# Editing a nanobody against an Elizabethkingia DUF4348 protein

The starting design was a 117-residue nanobody, modelled against the strands and neighbouring loops of a DUF4348 domain-containing protein from Elizabethkingia. All structures and binding effects here were computed, and none was tested experimentally.

Target: MKFLNLLFIPFILAGCSQRDENSTYSEEFQKYTGSYKIISYMSDLAVDLNNDKILSNELVDEIYILKNNQTFLDIIQNKSQNNIKLISMFLPKTHITYEYPSSPEGAVQDFSRYGFLSELEFNPDTFHLMKNKYIENGTIDNVEYNKTVLIDKQIKIINSKQLQAFVVKEYFDFNTKSWKALNIKIIFEKMY

Starting nanobody: QVQLQESGGGLVQPGGSLRLSCAASGFTGNIISMRWYRQAPGEEREFVAFIFLLADYTNYADSVKGRFTISRDNGKNTLYLQMNSLKPEDTAVYFCVAELLNGDESWGQGTQVTVSS

Computed backbone of the complex, before any changes:
Amino acid sequence: MKFLNLLFIPFILAGCSQRDENSTYSEEFQKYTGSYKIISYMSDLAVDLNNDKILSNELVDEIYILKNNQTFLDIIQNKSQNNIKLISMFLPKTHITYEYPSSPEGAVQDFSRYGFLSELEFNPDTFHLMKNKYIENGTIDNVEYNKTVLIDKQIKIINSKQLQAFVVKEYFDFNTKSWKALNIKIIFEKMY
Amino acid sequence: QVQLQESGGGLVQPGGSLRLSCAASGFTGNIISMRWYRQAPGEEREFVAFIFLLADYTNYADSVKGRFTISRDNGKNTLYLQMNSLKPEDTAVYFCVAELLNGDESWGQGTQVTVSS
């Protein structure tokens, strides 16, 4: 018995009709607009970023500013400019307040945030970023540094409140007293 | 460096209105967003309103949606929070916060809003 796989679907042909795709995706995209905190900052290497002599892969335990309800990501829709979609991302930036490579008193390493802004394209299960890197600027012991942060252009939509990103970012590891390039999986969670 | 100064707080009856101002001074060209927070005595700081300065986008806490409006004066470095239909629950110190492109943030000293029944 042979089945004829000829699909007569006039609606398939009408599926190429001009539709308001931006309006449809704009309403669905609005579910994701808002401000997000980081709830997981998982490194591929165990490191000591706060000089407590404890190695961890979950950098929320190493980077103090990740434990508060601070904003690290904003998903934005520009309603006045053709509903352009934007991501504003901040990641922890190392702020060392003592002379590299170490202090006998266990000098305090603090963290600030460093910003990244990109347009994005909304797809069913992802945000596709138009940029994949930024240069983080800073100083250590009055010496300027510039470090490239790489961002996977595909931000995965886990659910209505959670997004997943992958970045490659350098941090100073007190265990080895050197900068380490870390592959980091980030889980963002919507706050409002 | 950016410095923020809030003003416009005060005592108001329930159902009344106030407009808070946040004047920014110093190097303000790199501000990308601004927020209002509030904090009542003995409570955690609470998000109130957000404005992204590089796009037409605002967001509000559920508790103030429809009553509060965040805005900015064109050509001036002043952020506003229009607060209508005020309730005793809105009593708090209100802070404005600016976020800069480099990730730095600046906080004002706060302004007291008291809604007395």

Numbering is sequential along each chain, without an antibody scheme. The nanobody's CDR2 covered target Ile76 and its surroundings, while CDR1 placed Ile32 on target Phe90 and paired Arg35 with target Asp74. CDR3 ran beside target Arg113 and Gly115, and framework Phe47 rested on target Tyr192. Each edit was made to the parent, meaning the best design up to that point.

## 1. p.Asn102Val

In CDR3, Asn102 only grazed target Arg113, Tyr114 and Gly115. Valine was predicted to strengthen binding, and this design became the parent. Val102 packed on target Tyr114, and framework Tyr37 gained a hydrogen bond to target Tyr192. A small nonpolar side chain probably suited the aromatic neighbour better than an amide did.

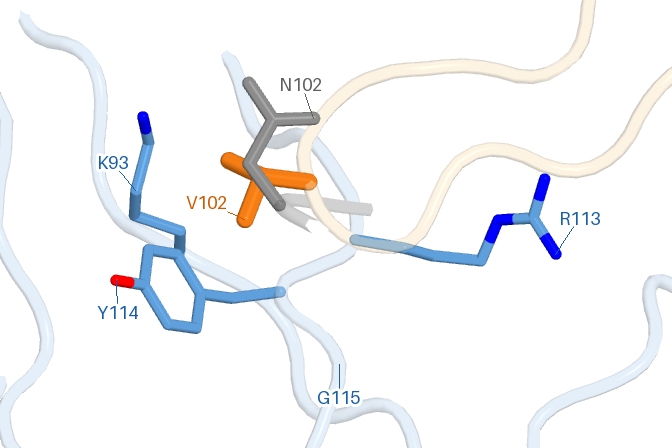
The p.Asn102Val edit near target Arg113, Tyr114 and Gly115, with the old side chain gray, the new one orange and target residues blue. In every panel, a dashed line is a polar contact in that particular model; a bond that most other predictions lack is treated as absent in the text.

## 2. p.Phe52Leu

Phe52 in CDR2 lay against target Ile76. With leucine, the design was expected to be a much weaker binder. No reliable pose emerged. Leucine kept the hydrophobic character, so the ring's size and flat face may have been what mattered.

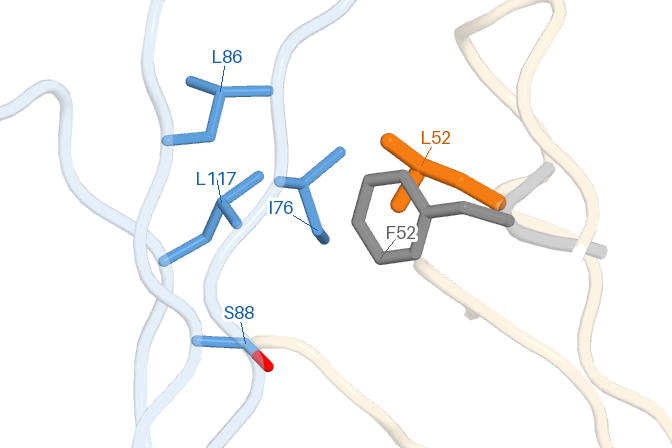
The p.Phe52Leu edit with target Ile76, Leu86, Ser88 and Leu117.

## 3. p.Leu101Glu

Leu101 in CDR3 packed on target Gly115 and Leu117 and shared a backbone hydrogen bond with Gly115. Predicted binding was essentially unchanged, and the parent stayed.

The pose shifted: Glu101 paired its backbone with target Leu117 and formed a salt bridge with target Lys131. Meanwhile, binder Arg35 lost hydrogen bonds to target Ser35 and Tyr192 and approached the similarly charged target Arg113. Gains and losses apparently cancelled.

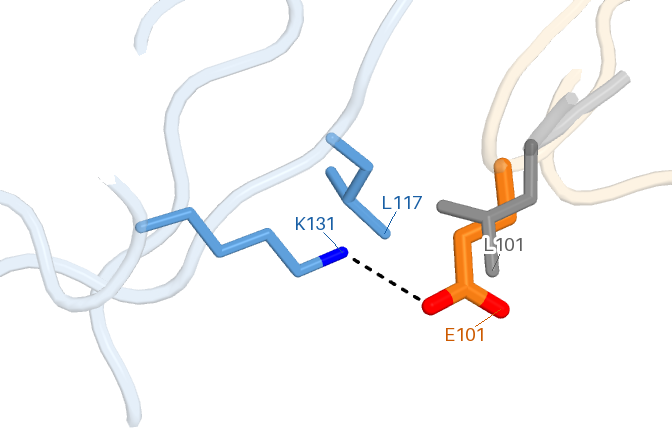
The p.Leu101Glu edit with target Leu117 and Lys131, the old binder overlaid on the new pose.

## 4. p.Leu101Phe

The same leucine, resting on target Gly115 and Leu117, became an aromatic residue. This was predicted to weaken binding.

The pose moved again, and Phe101 packed on target Phe8 and Leu117 without the backbone bond. Binder Ile32 left target Phe90, and binder Arg35 and Tyr37 lost their bonds to target Tyr192. Unlike glutamate, phenylalanine offered no replacement backbone pairing or salt bridge, which may explain the difference.

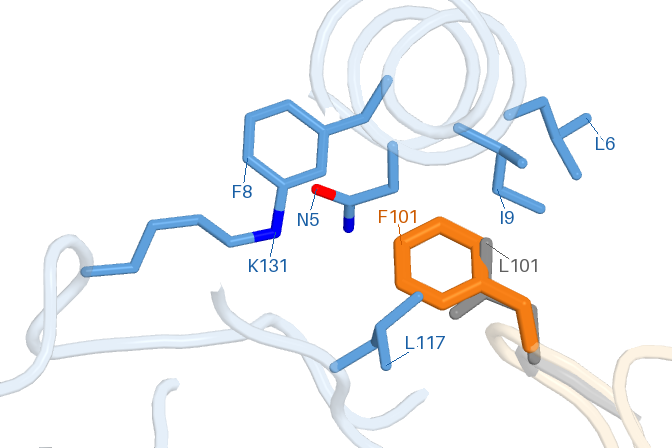
The p.Leu101Phe edit with target Phe8, Leu117 and Lys131, the old binder overlaid on the new pose.

## 5. p.Tyr57Ser

Tyr57 in CDR2 packed on target Thr33 and Ile76 and hydrogen-bonded to the backbone of target Gly34. Serine was predicted to weaken binding sharply. The complex could not be modelled with confidence. Serine retained a hydroxyl but presumably lacked the ring's reach and packing surface.

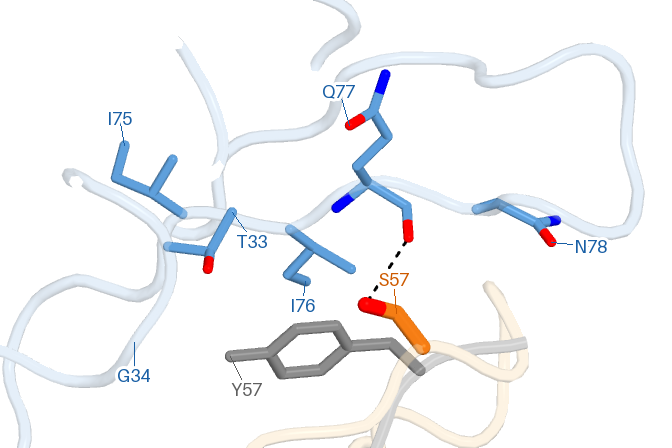
The p.Tyr57Ser edit with target Thr33, Gly34 and Ile76.

## 6. p.Asp104Asn

Asp104 in CDR3 sat against target Ser112. The asparagine version was expected to be a stronger binder and became the parent. Asn104 kept that packing and added a hydrogen bond to the backbone of target Phe111. An amide can donate a hydrogen bond to a backbone carbonyl, which a carboxylate cannot, and that plausibly helped.

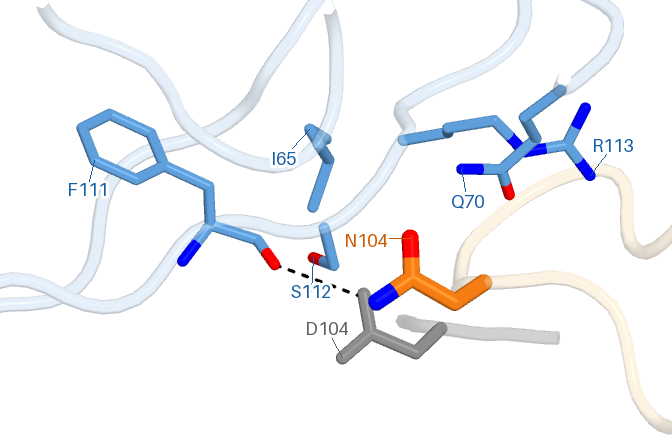
The p.Asp104Asn edit with target Phe111, Ser112 and Arg113.

## 7. p.Glu99Asp

Glu99 in CDR3 formed a salt bridge with target Arg113. Shortening it left predicted binding about the same, so glutamate was kept. Asp99 made the same bridge, suggesting that either acid could reach the flexible arginine.

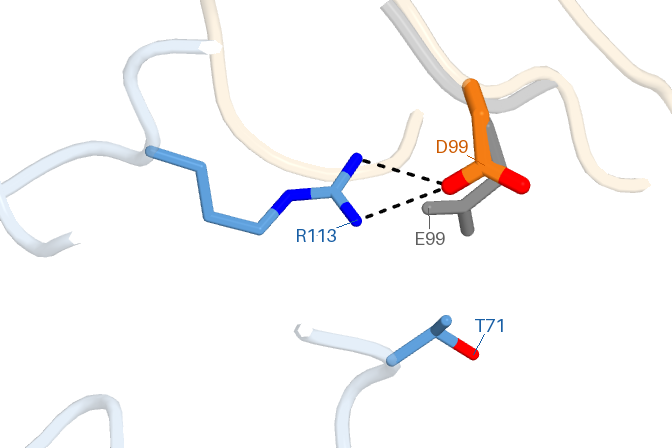
The p.Glu99Asp edit with target Thr71 and Arg113.

## 8. p.Asn30Phe

Asn30 in CDR1 had no consistent contact with the target. Phenylalanine here was predicted to weaken binding greatly. It found no stable partner either, so the contacts did not explain the loss.

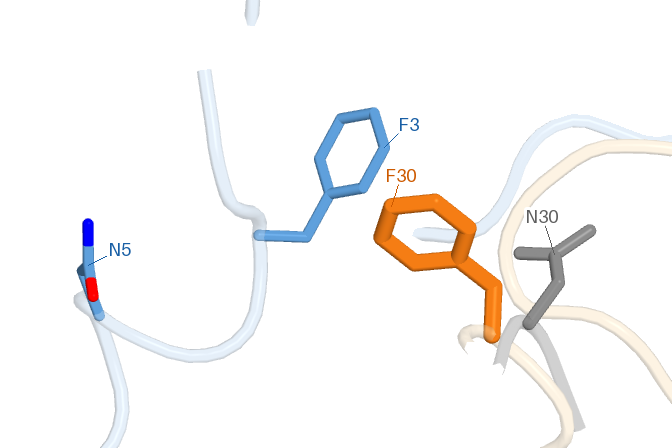
The p.Asn30Phe edit with target Phe3 and Asn5.

## 9. p.Gly103Tyr

Gly103 in CDR3 hydrogen-bonded through its backbone to target Arg113, including a main-chain pairing. A far weaker binder was expected with tyrosine. Tyr103 merely brushed Arg113, and the bonds disappeared, although binder Leu101 gained packing on target Phe116. Glycine probably allowed a close approach or backbone shape that a bulky residue could not.

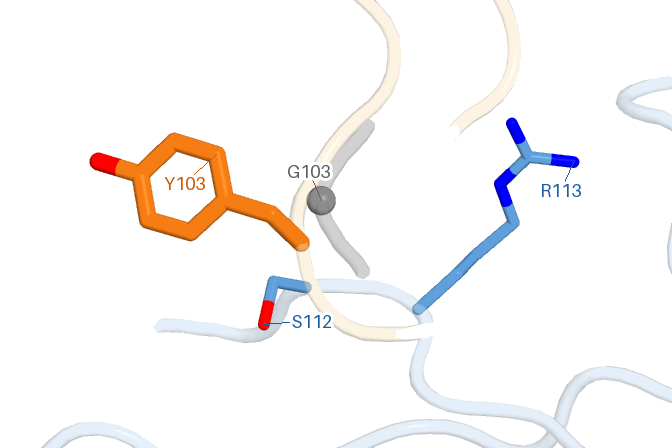
The p.Gly103Tyr edit with target Ser112 and Arg113.

## 10. p.Ile32Trp

Ile32 in CDR1 packed on target Phe90. Tryptophan was predicted to weaken binding. Yet Trp32 touched target Ser88, Phe90, Phe116 and Leu117, and hydrogen-bonded to Ser88. The broader contact did not account for the result; perhaps the compact, branched isoleucine supported the loop's shape better.

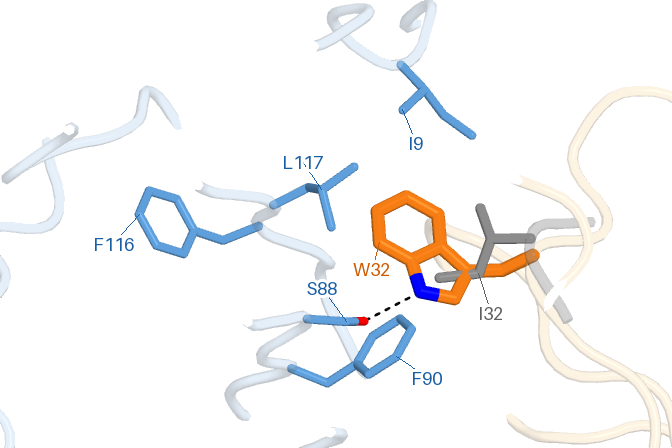
The p.Ile32Trp edit with target Ser88, Phe90, Phe116 and Leu117.

## 11. p.Tyr57Trp

Tyr57, still lying on target Thr33 and Ile76, was exchanged for a larger aromatic. This design was expected to be a much weaker binder. Its placement on the target was uncertain. Aromatic character alone seemed insufficient, possibly because the indole was the wrong shape for the space.

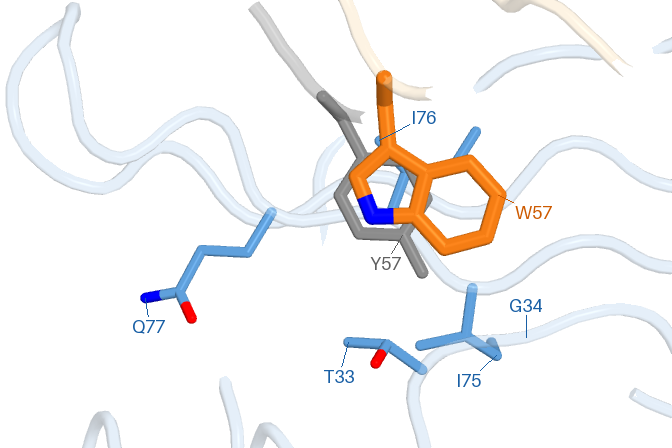
The p.Tyr57Trp edit with target Thr33, Gly34 and Ile76.

## 12. p.Tyr57Thr

Threonine next replaced the tyrosine over target Thr33 and Ile76. It was predicted to weaken binding severely. Again there was no dependable pose. With both smaller and larger replacements faring poorly, the site appeared to need tyrosine's particular dimensions.

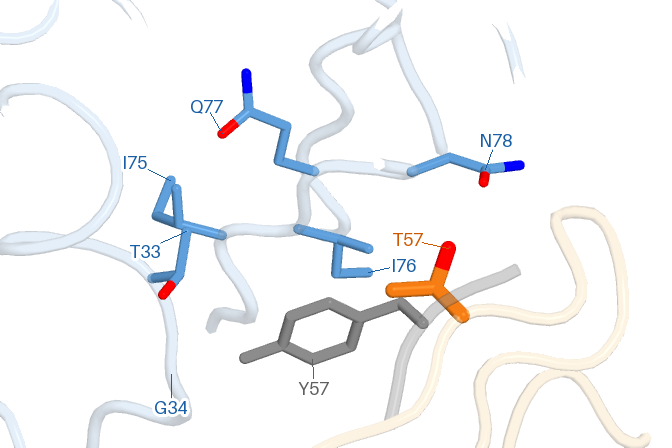
The p.Tyr57Thr edit with target Thr33, Gly34 and Ile76.

## 13. p.Ile32Met

Ile32, the CDR1 contact with target Phe90, became methionine. The result was expected to be a far weaker binder. No trustworthy pose was found. Like tryptophan, methionine lacks branching next to the backbone, so isoleucine's shape may have counted for more than hydrophobicity.

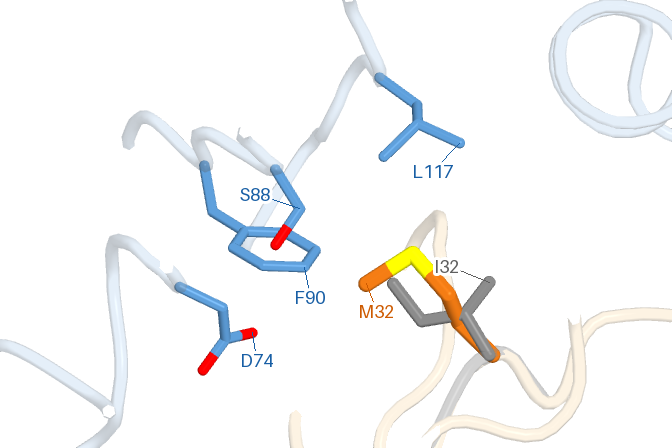
The p.Ile32Met edit with target Ser88, Phe90 and Leu117.

## 14. p.Leu100Asp

Leu100 in CDR3 hydrogen-bonded through its backbone to target Arg113. Aspartate was predicted to weaken binding substantially. Despite the nearby positive charge, the design had no convincing pose. Leucine's side chain may have helped organize CDR3, or another acid beside binder Glu99 may have disturbed the loop.

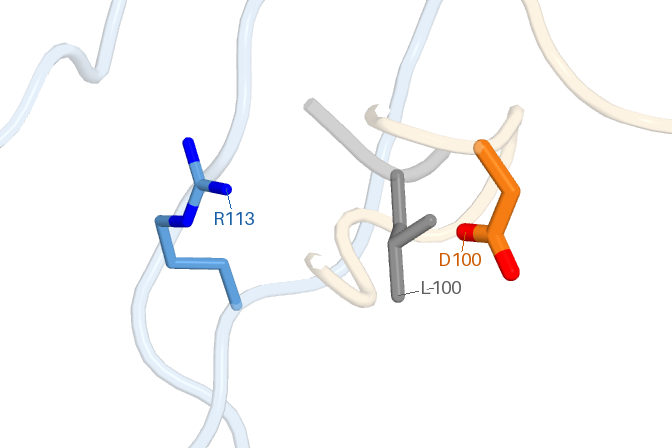
The p.Leu100Asp edit with target Arg113.

## 15. p.Asn30Tyr

Asn30, which lacked a steady target partner, became tyrosine. A weaker binder was expected, though the drop was smaller than with phenylalanine. Tyr30 made no lasting contact either. Both aromatics might have affected CDR1 conformation, but the contacts offered no explanation.

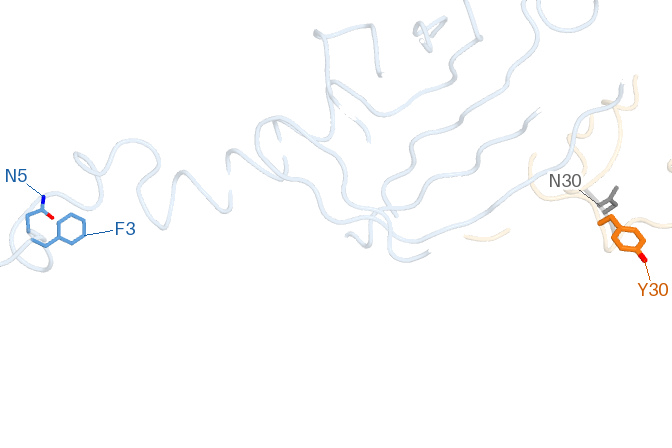
The p.Asn30Tyr edit with target Phe3 and Asn5.

## 16. p.Glu105Pro

In the parent, Glu105 in CDR3 packed on target Gln70 and hydrogen-bonded to it through the backbone. Proline was predicted to strengthen binding greatly, and the edit was kept. Pro105 lost the hydrogen bond but packed on target Gln70 and Arg113. Its rigid ring may have held CDR3 in a favourable shape while supplying a snug contact.

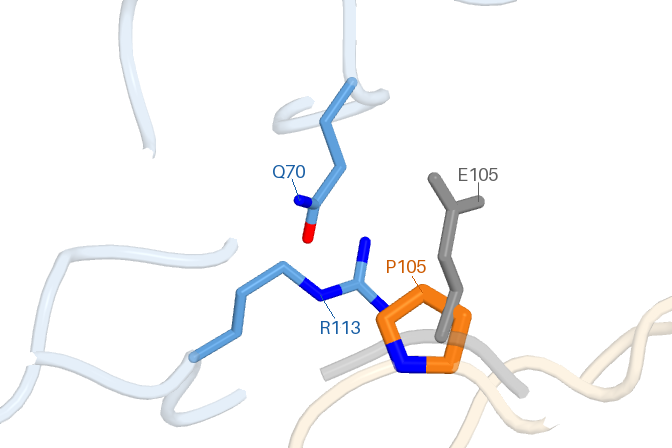
The p.Glu105Pro edit with target Gln70 and Arg113.

## The best design and what the target wanted

The best design carried p.Asn102Val/p.Asp104Asn/p.Glu105Pro. It had a confidently modelled interface and was expected to be a much stronger binder than the starting nanobody.

Final nanobody: QVQLQESGGGLVQPGGSLRLSCAASGFTGNIISMRWYRQAPGEEREFVAFIFLLADYTNYADSVKGRFTISRDNGKNTLYLQMNSLKPEDTAVYFCVAELLVGNPSWGQGTQVTVSS

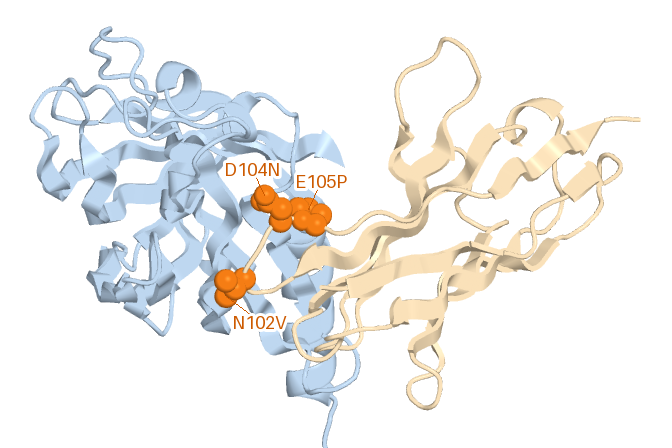
The final complex, with the target pale blue, the binder pale orange and side chains differing from the start as orange spheres.

The predictions favoured keeping the binder's shape-sensitive contacts: Phe52 and Tyr57 over target Ile76, and Ile32 on target Phe90. Binder Arg35, Tyr37 and Phe47 also engaged target Asp74 or Tyr192, though they were never varied.

In CDR3, the models favoured close backbone pairing with the target strand from Arg113 to Gly115, made by binder Gly103 and Leu101. Around that pairing, they preferred a small hydrophobe at binder position 102, a neutral amide at 104 and proline at 105. Either acid at 99 could serve target Arg113, and glutamate at 101 was tolerated in a shifted pose.

The predictions argued against aromatics at binder positions 30, 101 and 103, aspartate at 100, and the tested replacements at 32, 52 and 57. Overall, they favoured compact, uncharged side chains along the outer stretch of CDR3, with the existing CDR1 and CDR2 packing left intact.